A nanobody against an oyster C-type lectin domain

The surface covered by this nanobody combines helix, short strands and loops, with exposed hydrophobic side chains beside charged ones. It belongs to a C-type lectin domain-containing protein from oysters (Ostreidae).

Target sequence: MKHTNIFVFLLFSLSTTKAYSVRRQDPGTPHGGVQCPHLFYRGQNTCYRVVRIQATWPEALAYCEAYRAELAIIQSAEEQKFLENYIKTEAASLSSHTFWLGASDVMTEGDWRWAVTLDQVTYQNWAQGAPNNGHNLAHCLHISGGSGFLWKDGNCENKHYFVCETLL

Starting nanobody: QVQLQESGGGLVQPGGSLRLSCIASGRTFDIYGMGWFRQVPGKERTFVSGILVGLGRTYYVNSVKGRFTISRDRAKNTVYLQMNSLKPEDTAVYYCAALDLSDVKYYWGQGTQVTVSS

Predicted structure:
Amino acid sequence: MKHTNIFVFLLFSLSTTKAYSVRRQDPGTPHGGVQCPHLFYRGQNTCYRVVRIQATWPEALAYCEAYRAELAIIQSAEEQKFLENYIKTEAASLSSHTFWLGASDVMTEGDWRWAVTLDQVTYQNWAQGAPNNGHNLAHCLHISGGSGFLWKDGNCENKHYFVCETLL
Amino acid sequence: QVQLQESGGGLVQPGGSLRLSCIASGRTFDIYGMGWFRQVPGKERTFVSGILVGLGRTYYVNSVKGRFTISRDRAKNTVYLQMNSLKPEDTAVYYCAALDLSDVKYYWGQGTQVTVSS
């Protein structure tokens, strides 16, 4: 409960600090039909696109930027589930393939961060035994329907499909 | 390949302001994002704020949101961190970092000291 006037409420809100600064702004469910860009699929507060080109992780970042989007991030179990369902239904022919997402530990081994927010990954969905830093070359995050969409680390130079994301 | 030089640190009283600058030089055209990290002695570097150089989108850790503002001047390859309403807990060495897509590496400056004390 707030036992507070407006002034105290504002200070309390600032002092309780939520992680909104490391997450894209969620505008809520739009009323009146804000639409996703061409070829993007509408999520709750974001738009997604599986790009049907295989690219290295840095190329995927650049491709998404060309569409005024970013390599997709996952900050909750709800976002994870949505993205799984999106791939299975709207990109079904590719669902068993591998898709880049926007995290890496290239800054410091074992310290996984989203390229978009530059902050540490907090929600995690790693496959058992991952991340394993295979051959000291596995520094980039991917998922695959062939692995139940669990997270694995891979060599950033490998070419995979990828998911772009942008806010409404 | 990318060199980063911070400036603008110093001593300031609580409630005061400082503006940090980070100039990037060398091979800068593939920089995806730049940001600020800070380090208190005996602890690991922690993220403060970042900006995507091309998109201009900005990000902040919760403890600085509303007090710090990151911005860029693309013509000068420079990123700024305007720090307002400074608190003693903001005391740290501030490091500029950049993610270079050409080699998929982060590059670091040497750091600038910010001290907030009465």
């Amino acid at each position: 409960m707030k036992h507070t006037n407006i002034f105290v409420f504002l200070l309390f809100s600032l002092s309780t600090t939520k992680a909104y600064s490391v997450r894209r702004q969620d505008p809520g469910t739009p009323h009146g039909g804000v639409q996703c860009p061409h070829l993007f699929y509408r999520g709750q507060n974001t738009c997604y696109r599986v790009v049907r080109i295989q690219a290295t992780w840095p190329e995927a970042l650049a491709y998404c930027e060309a569409y005024r989007a970013e390599l997709a991030i996952i900050q909750s179990a709800e976002e994870q589930k949505f993205l799984e369902n999106y791939i299975k239904t709207e990109a079904a022919s590719l669902s068993s393939h591998t898709f880049w997402l926007g995290a890496s530990d290239v800054m410091t081994e074992g310290d996984w961060r989203w390229a978009v927010t530059l902050d540490q990954v907090t929600y995690q969905n790693w496959a058992q035994g991952a991340p394993n830093n295979g051959h000291n070359l596995a520094h980039c995050l991917h998922i695959s329907g062939g692995s139940g969409f669990l997270w694995k680390d891979g060599n950033c130079e490998n070419k995979h499909y990828f998911v772009c994301e942008t806010l409404l | 390949q990318v060199q980063l030089q911070e400036s603008g640190g110093g001593l300031v009283q609580p409630g005061g302001s400082l503006r940090l600058s980070c100039i990037a030089s060398g091979r800068t055209f593939d920089i995806y994002g730049m940001g600020w990290f800070r380090q208190v002695p005996g602890k690991e570097r922690t993220f403060v704020s970042g900006i995507l150089v091309g998109l201009g989108r900005t990000y902040y850790v919760n403890s600085v949101k509303g007090r710090f503002t990151i911005s860029r001047d693309r013509a000068k390859n420079t990123v700024y961190l305007q720090m307002n309403s400074l608190k003693p807990e903001d005391t740290a060495v501030y490091y500029c970092a950049a993610l270079d897509l050409s080699d998929v590496k982060y590059y670091w400056g040497q750091g600038t000291q910010v001290t907030v004390s009465s």

Numbering is sequential along each chain, not by an antibody scheme. At the start, the binder's CDR2 lay against target Glu65, Arg68, Glu70 and Val116, while CDR3 and the framework covered hydrophobic residues including target Pro58, Leu61, Met107 and Leu118. All structures and binding outcomes here were computed, not measured. Each step mutated the current lead and was compared with it.

1. Ile51Phe + Gly54Tyr + Tyr59Gly, all in CDR2, sharply reduced predicted binding. Tyr59 had rested on target Val116 and Thr117, Gly54 had grazed target Glu65, and Ile51 had no steady contact. The variant could not be placed reliably. Either the lost ring or the added bulk might have been responsible.

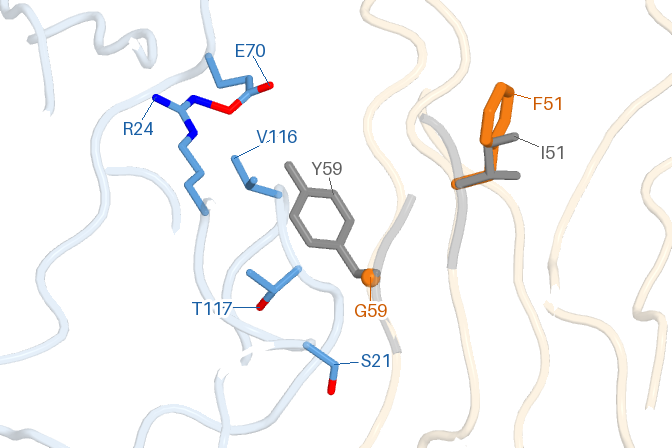
Tyr59Gly and Ile51Phe overlaid on the earlier pose near target Arg24, Glu70, Val116 and Thr117, with old side chains gray, new ones orange and target residues blue. Each close-up shows one of several predicted models, with close polar atoms joined by dashes; the discussion ignores those that don't recur across predictions.

2. Arg57Tyr in CDR2 scored far below the current lead. Arginine had formed a salt bridge with target Glu70, and with tyrosine no dependable binding mode emerged. The charge pair probably mattered more than any repulsion from nearby target Arg24.

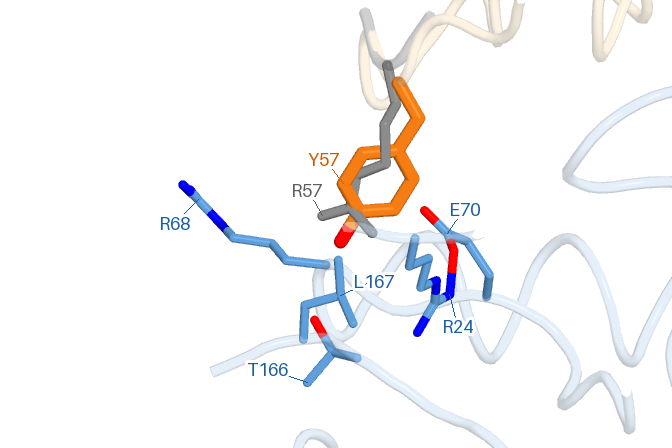
Arg57Tyr overlaid on the earlier pose, with target Arg24, Arg68, Glu70 and Thr166.

3. With Gly35Tyr + Leu55Asn + Tyr106Phe, one in each CDR, the modelled interface deteriorated. Leu55 had touched target Glu65, Arg68 and Glu70; asparagine kept only Glu65, with a backbone hydrogen bond. Tyr35 leaned on target Leu118, and Phe106 retained the tyrosine's partners. The binder moved, gaining contacts elsewhere, but its Leu52 and Arg57 no longer packed against target Glu70, a plausible cause of the decline.

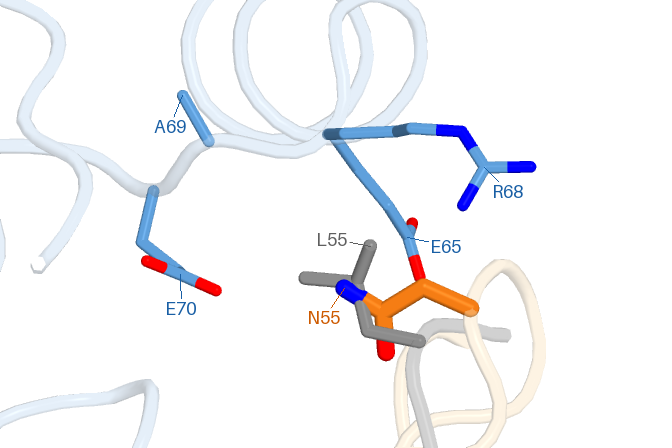
Leu55Asn beside target Glu65, Arg68, Ala69 and Glu70.

4. Leu55Lys + Leu99Asn, in CDR2 and CDR3, was predicted to be very harmful. Leu99 had only brushed target Val106, and the new complex was too uncertain to interpret. Lysine might seem suited to the glutamates around binder position 55, but target Arg68 lay there too, and both mutations gave up a hydrophobic side chain.

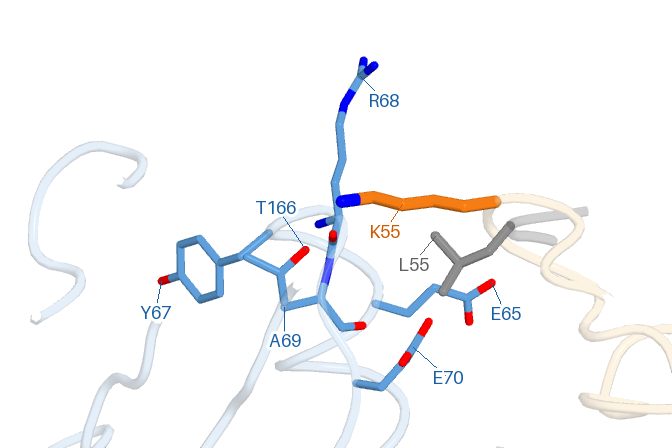
Leu55Lys overlaid on the earlier pose, with target Glu65, Arg68 and Glu70.

5. Gly33Ile in CDR1 improved predicted binding. Glycine had made no lasting contact, whereas isoleucine reached target Leu118, and a change in pose brought binder Tyr32 against target Glu65. The branched side chain probably filled a vacant space beside a hydrophobic loop. This variant became the current lead.

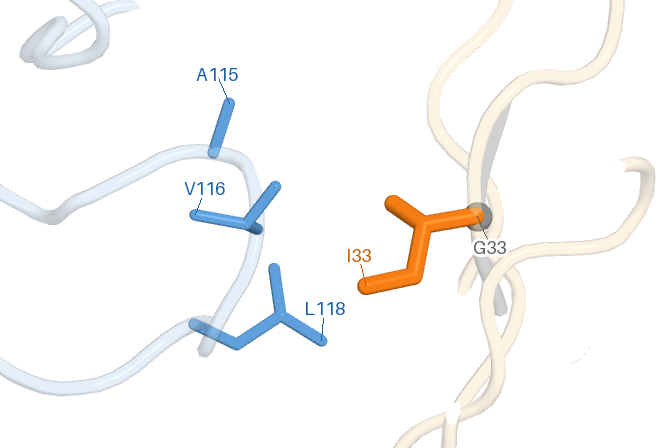
Gly33Ile beside target Ala115, Val116 and Leu118.

6. Thr58Trp in CDR2 made the modelled interface deteriorate severely. Threonine had no steady partner on the target, and the variant had no trustworthy pose, so the contacts did not explain the loss.

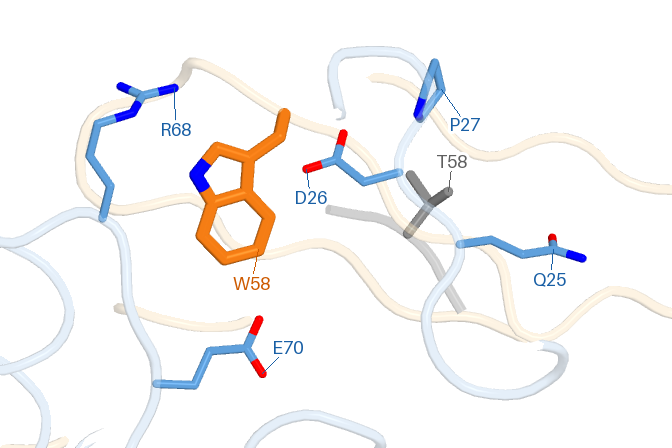
Thr58Trp overlaid on the earlier pose, with target Gln25, Asp26, Pro27 and Arg68.

7. Leu52Gly in CDR2 scored far below the current lead. Leucine had lain against target Glu70 and Val116, and without it the binder found no convincing position. Glycine may have left a cavity and loosened the loop.

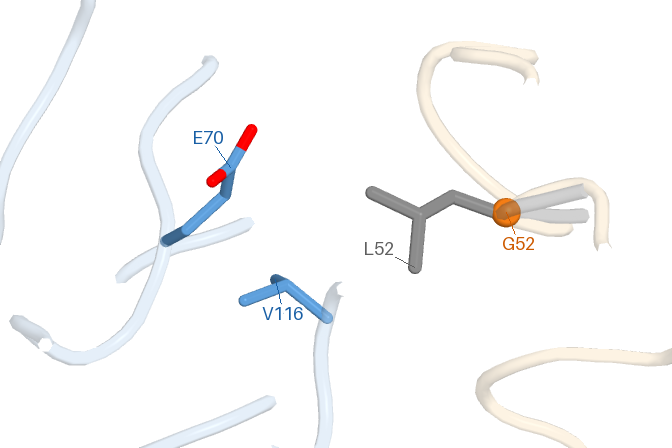
Leu52Gly overlaid on the earlier pose, with target Glu70 and Val116.

8. Predicted binding fell steeply with Arg57His + Leu101Tyr + Val104Glu, in CDR2 and CDR3. Arg57 had paired with target Glu70, while Leu101 and Val104 had covered target Trp57, Pro58, Leu61 and Val106. No reliable complex remained. Histidine is short and mostly neutral, and glutamate is costly to bury in a hydrophobic patch, but these effects were not separated.

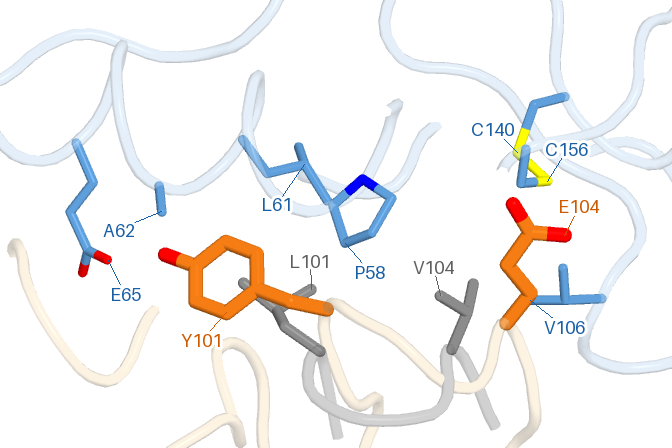
Leu101Tyr and Val104Glu overlaid on the earlier pose, with target Pro58, Leu61, Glu65 and Val106.

9. Asp30Ser + Gly54Arg + Thr58Trp, in CDR1 and CDR2, scored above the current lead and replaced it. Arg54 exchanged glycine's backbone hydrogen bond to target Glu65 for a salt bridge, and Trp58 settled against target Arg24. Position 30 stayed out of contact. Binder Arg57 and Tyr59 gained hydrogen bonds to target Thr166 and Glu70, respectively. Since Thr58Trp alone had been very harmful in the model, its effect appeared to depend on the accompanying mutations.

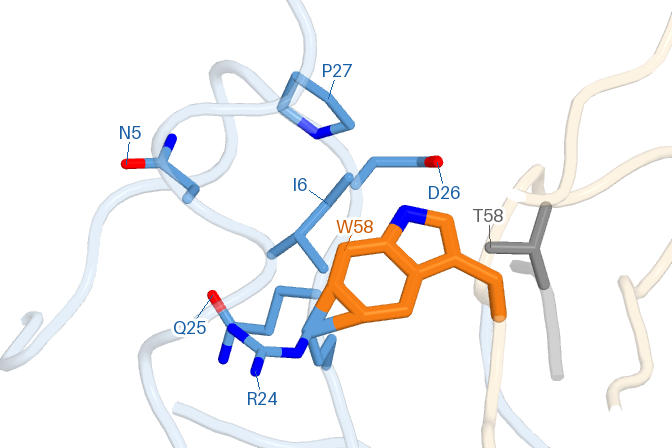
Thr58Trp beside target Arg24, Gln25, Asp26 and Pro27.

10. Gly56Thr + Tyr106Phe, in CDR2 and CDR3, greatly reduced predicted binding. Gly56 had skimmed target Asp26, and Tyr106 had covered target Val106, Met107 and Leu118. The variant's placement was uncertain. Phenylalanine had preserved those contacts in step 3, so suspicion fell on the threonine, which may have strained a turn that needed glycine.

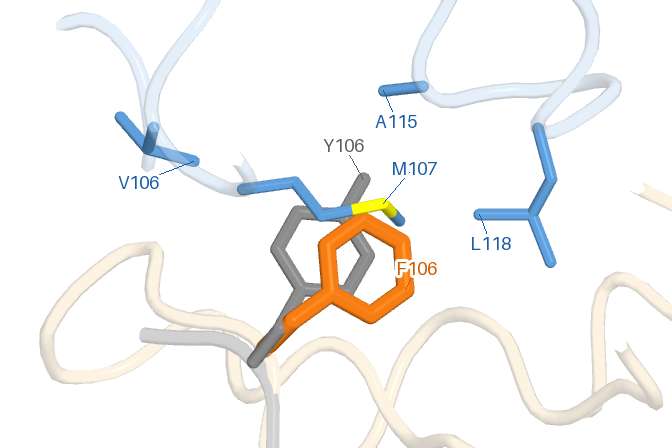
Tyr106Phe overlaid on the earlier pose, with target Val106, Met107 and Leu118.

11. The modelled interface improved with Met34Val + Leu52Met, in CDR1 and CDR2. Val34 gave up a marginal contact with target Leu118, and Met52 kept target Glu70 but lost Val116. Binder Tyr60, in the framework, now met target Val22. Flexible methionine may have let CDR2 settle better, although neither mutation was tested alone. Both were carried forward.

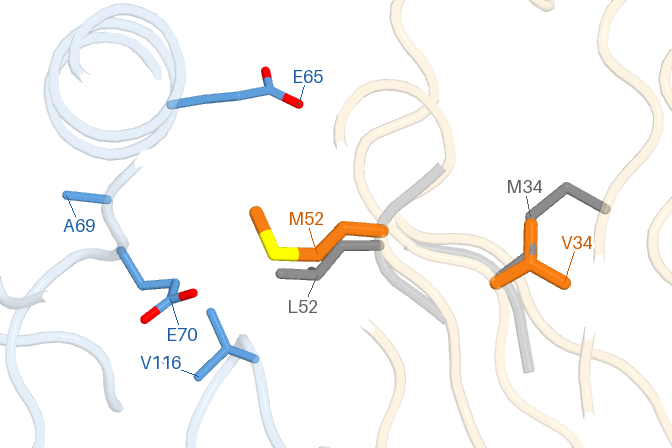
Leu52Met and Met34Val, with target Glu65, Glu70 and Val116.

12. Tyr32Ser + Tyr59Phe, in CDR1 and CDR2, was predicted to be strongly harmful. Tyr32 had spanned target Leu61, Glu65 and Val116; serine scarcely reached the first two. Phe59 kept the ring's packing but lacked the hydroxyl that had bonded to target Glu70. Binder Ile33 and Tyr60 also lost hold of target Val116 and Val22, respectively. Both mutations may have contributed.

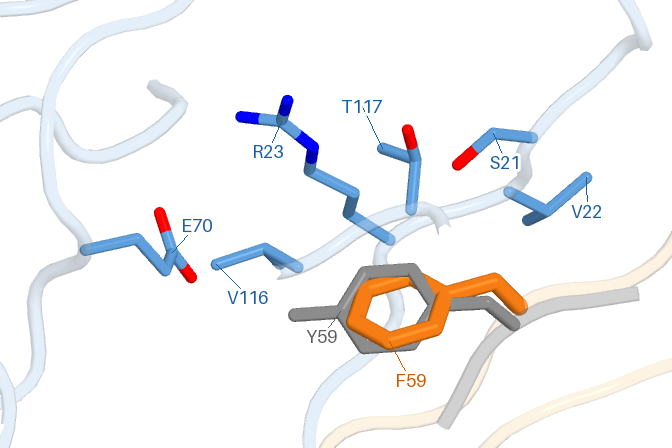
Tyr59Phe beside target Arg23, Glu70, Val116 and Thr117.

13. Tyr106Lys in CDR3 scored far below the current lead, with no credible binding mode. The ring had covered target Val106, Met107 and Leu118, a nonpolar patch that probably offered a charged amine nothing in return for shedding water.

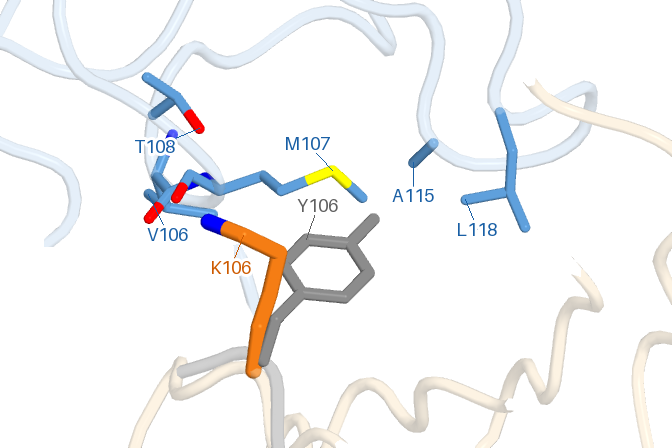
Tyr106Lys overlaid on the earlier pose, with target Val106, Met107 and Leu118.

14. Val104Leu in CDR3 left predicted binding essentially unchanged. Leucine kept valine's contacts with target Trp57 and Pro58 and extended to target Val106 and Cys156 as the binder repositioned. The site seemed to accept either aliphatic residue, but more contact brought no clear gain, and valine was retained.

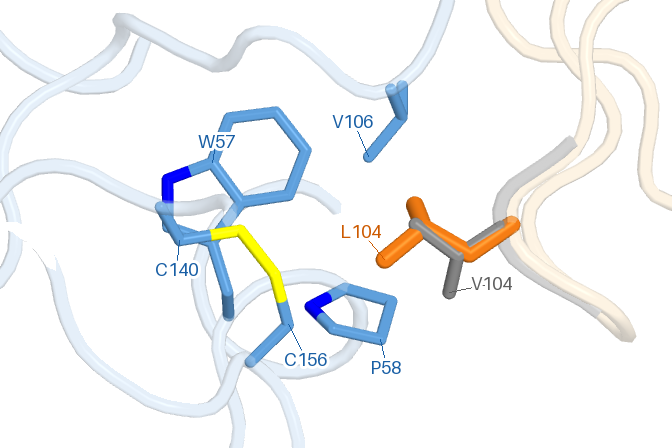
Val104Leu beside target Trp57, Pro58, Val106 and Cys156.

15. Tyr32Phe + Met52Trp, in CDR1 and CDR2, sharply reduced predicted binding. Tyr32 had lain over target Leu61, Glu65 and Val116, and Met52 against target Glu70. The variant could not be positioned with confidence. Tryptophan may have been too bulky, though the missing hydroxyl could also have mattered.

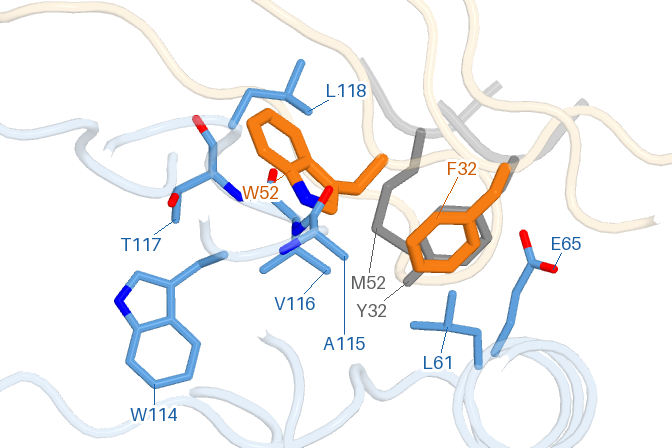
Met52Trp and Tyr32Phe overlaid on the earlier pose, with target Leu61, Glu65 and Val116.

16. With Gly35Tyr + Gly50Tyr, in CDR1 and CDR2, the modelled interface deteriorated greatly. Both glycines had lain just within reach of target Leu118. Both tyrosines met target Val116, and Tyr35 also touched Leu118 and hydrogen-bonded to the backbone of target Ala115 and Val116. Yet the binder shifted, and its Ile33, Phe37 and Phe47 lost target Leu118, Met107 and Thr117, respectively. The rings probably wedged established packing apart.

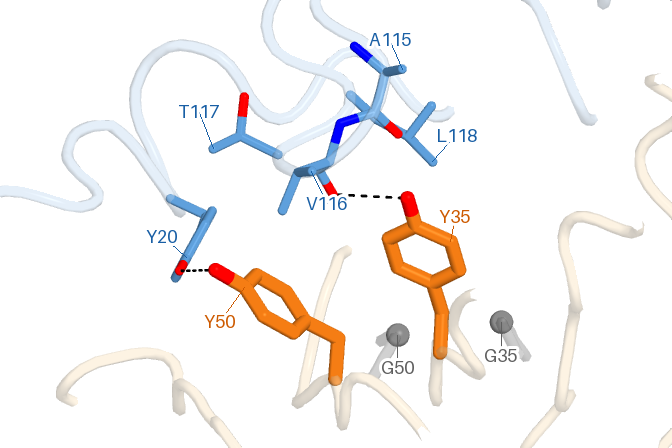
Gly35Tyr and Gly50Tyr beside target Ala115, Val116, Thr117 and Leu118.

The best design came from step 11 and carried Asp30Ser + Gly33Ile + Met34Val + Leu52Met + Gly54Arg + Thr58Trp. Its interface was predicted with confidence and scored far above that of the starting nanobody.

Final nanobody: QVQLQESGGGLVQPGGSLRLSCIASGRTFSIYIVGWFRQVPGKERTFVSGIMVRLGRWYYVNSVKGRFTISRDRAKNTVYLQMNSLKPEDTAVYYCAALDLSDVKYYWGQGTQVTVSS

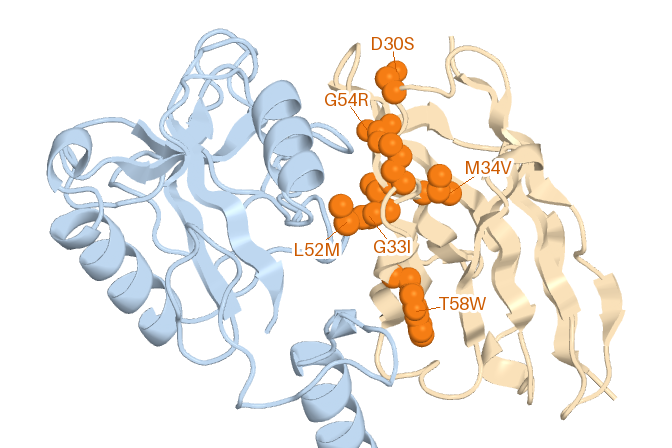
The final complex, with the target pale blue, the binder pale orange and side chains that differ from the start as orange spheres.

The predictions favor hydrophobic cover for target Val106, Met107, Val116 and Leu118, supplied by binder Ile33, Tyr106 and framework Phe37, Phe47 and Trp108. Over target Trp57, Pro58 and Leu61, they favor aliphatic residues at binder positions 101 and 104, with Tyr32 alongside. Target Glu65 and Glu70 are best met by binder Arg54 and Arg57, supported by the Tyr59 hydroxyl and medium-sized nonpolar side chains at 52 and 55. Binder Trp58 and Tyr60 add backbone hydrogen bonds to target Arg24 and Val22, though the tryptophan was favored only in combination. The models argue against charge on the hydrophobic patches, replacing Arg57, stripping the side chain from position 52, and crowding the binder's glycines at 35, 50 and perhaps 56.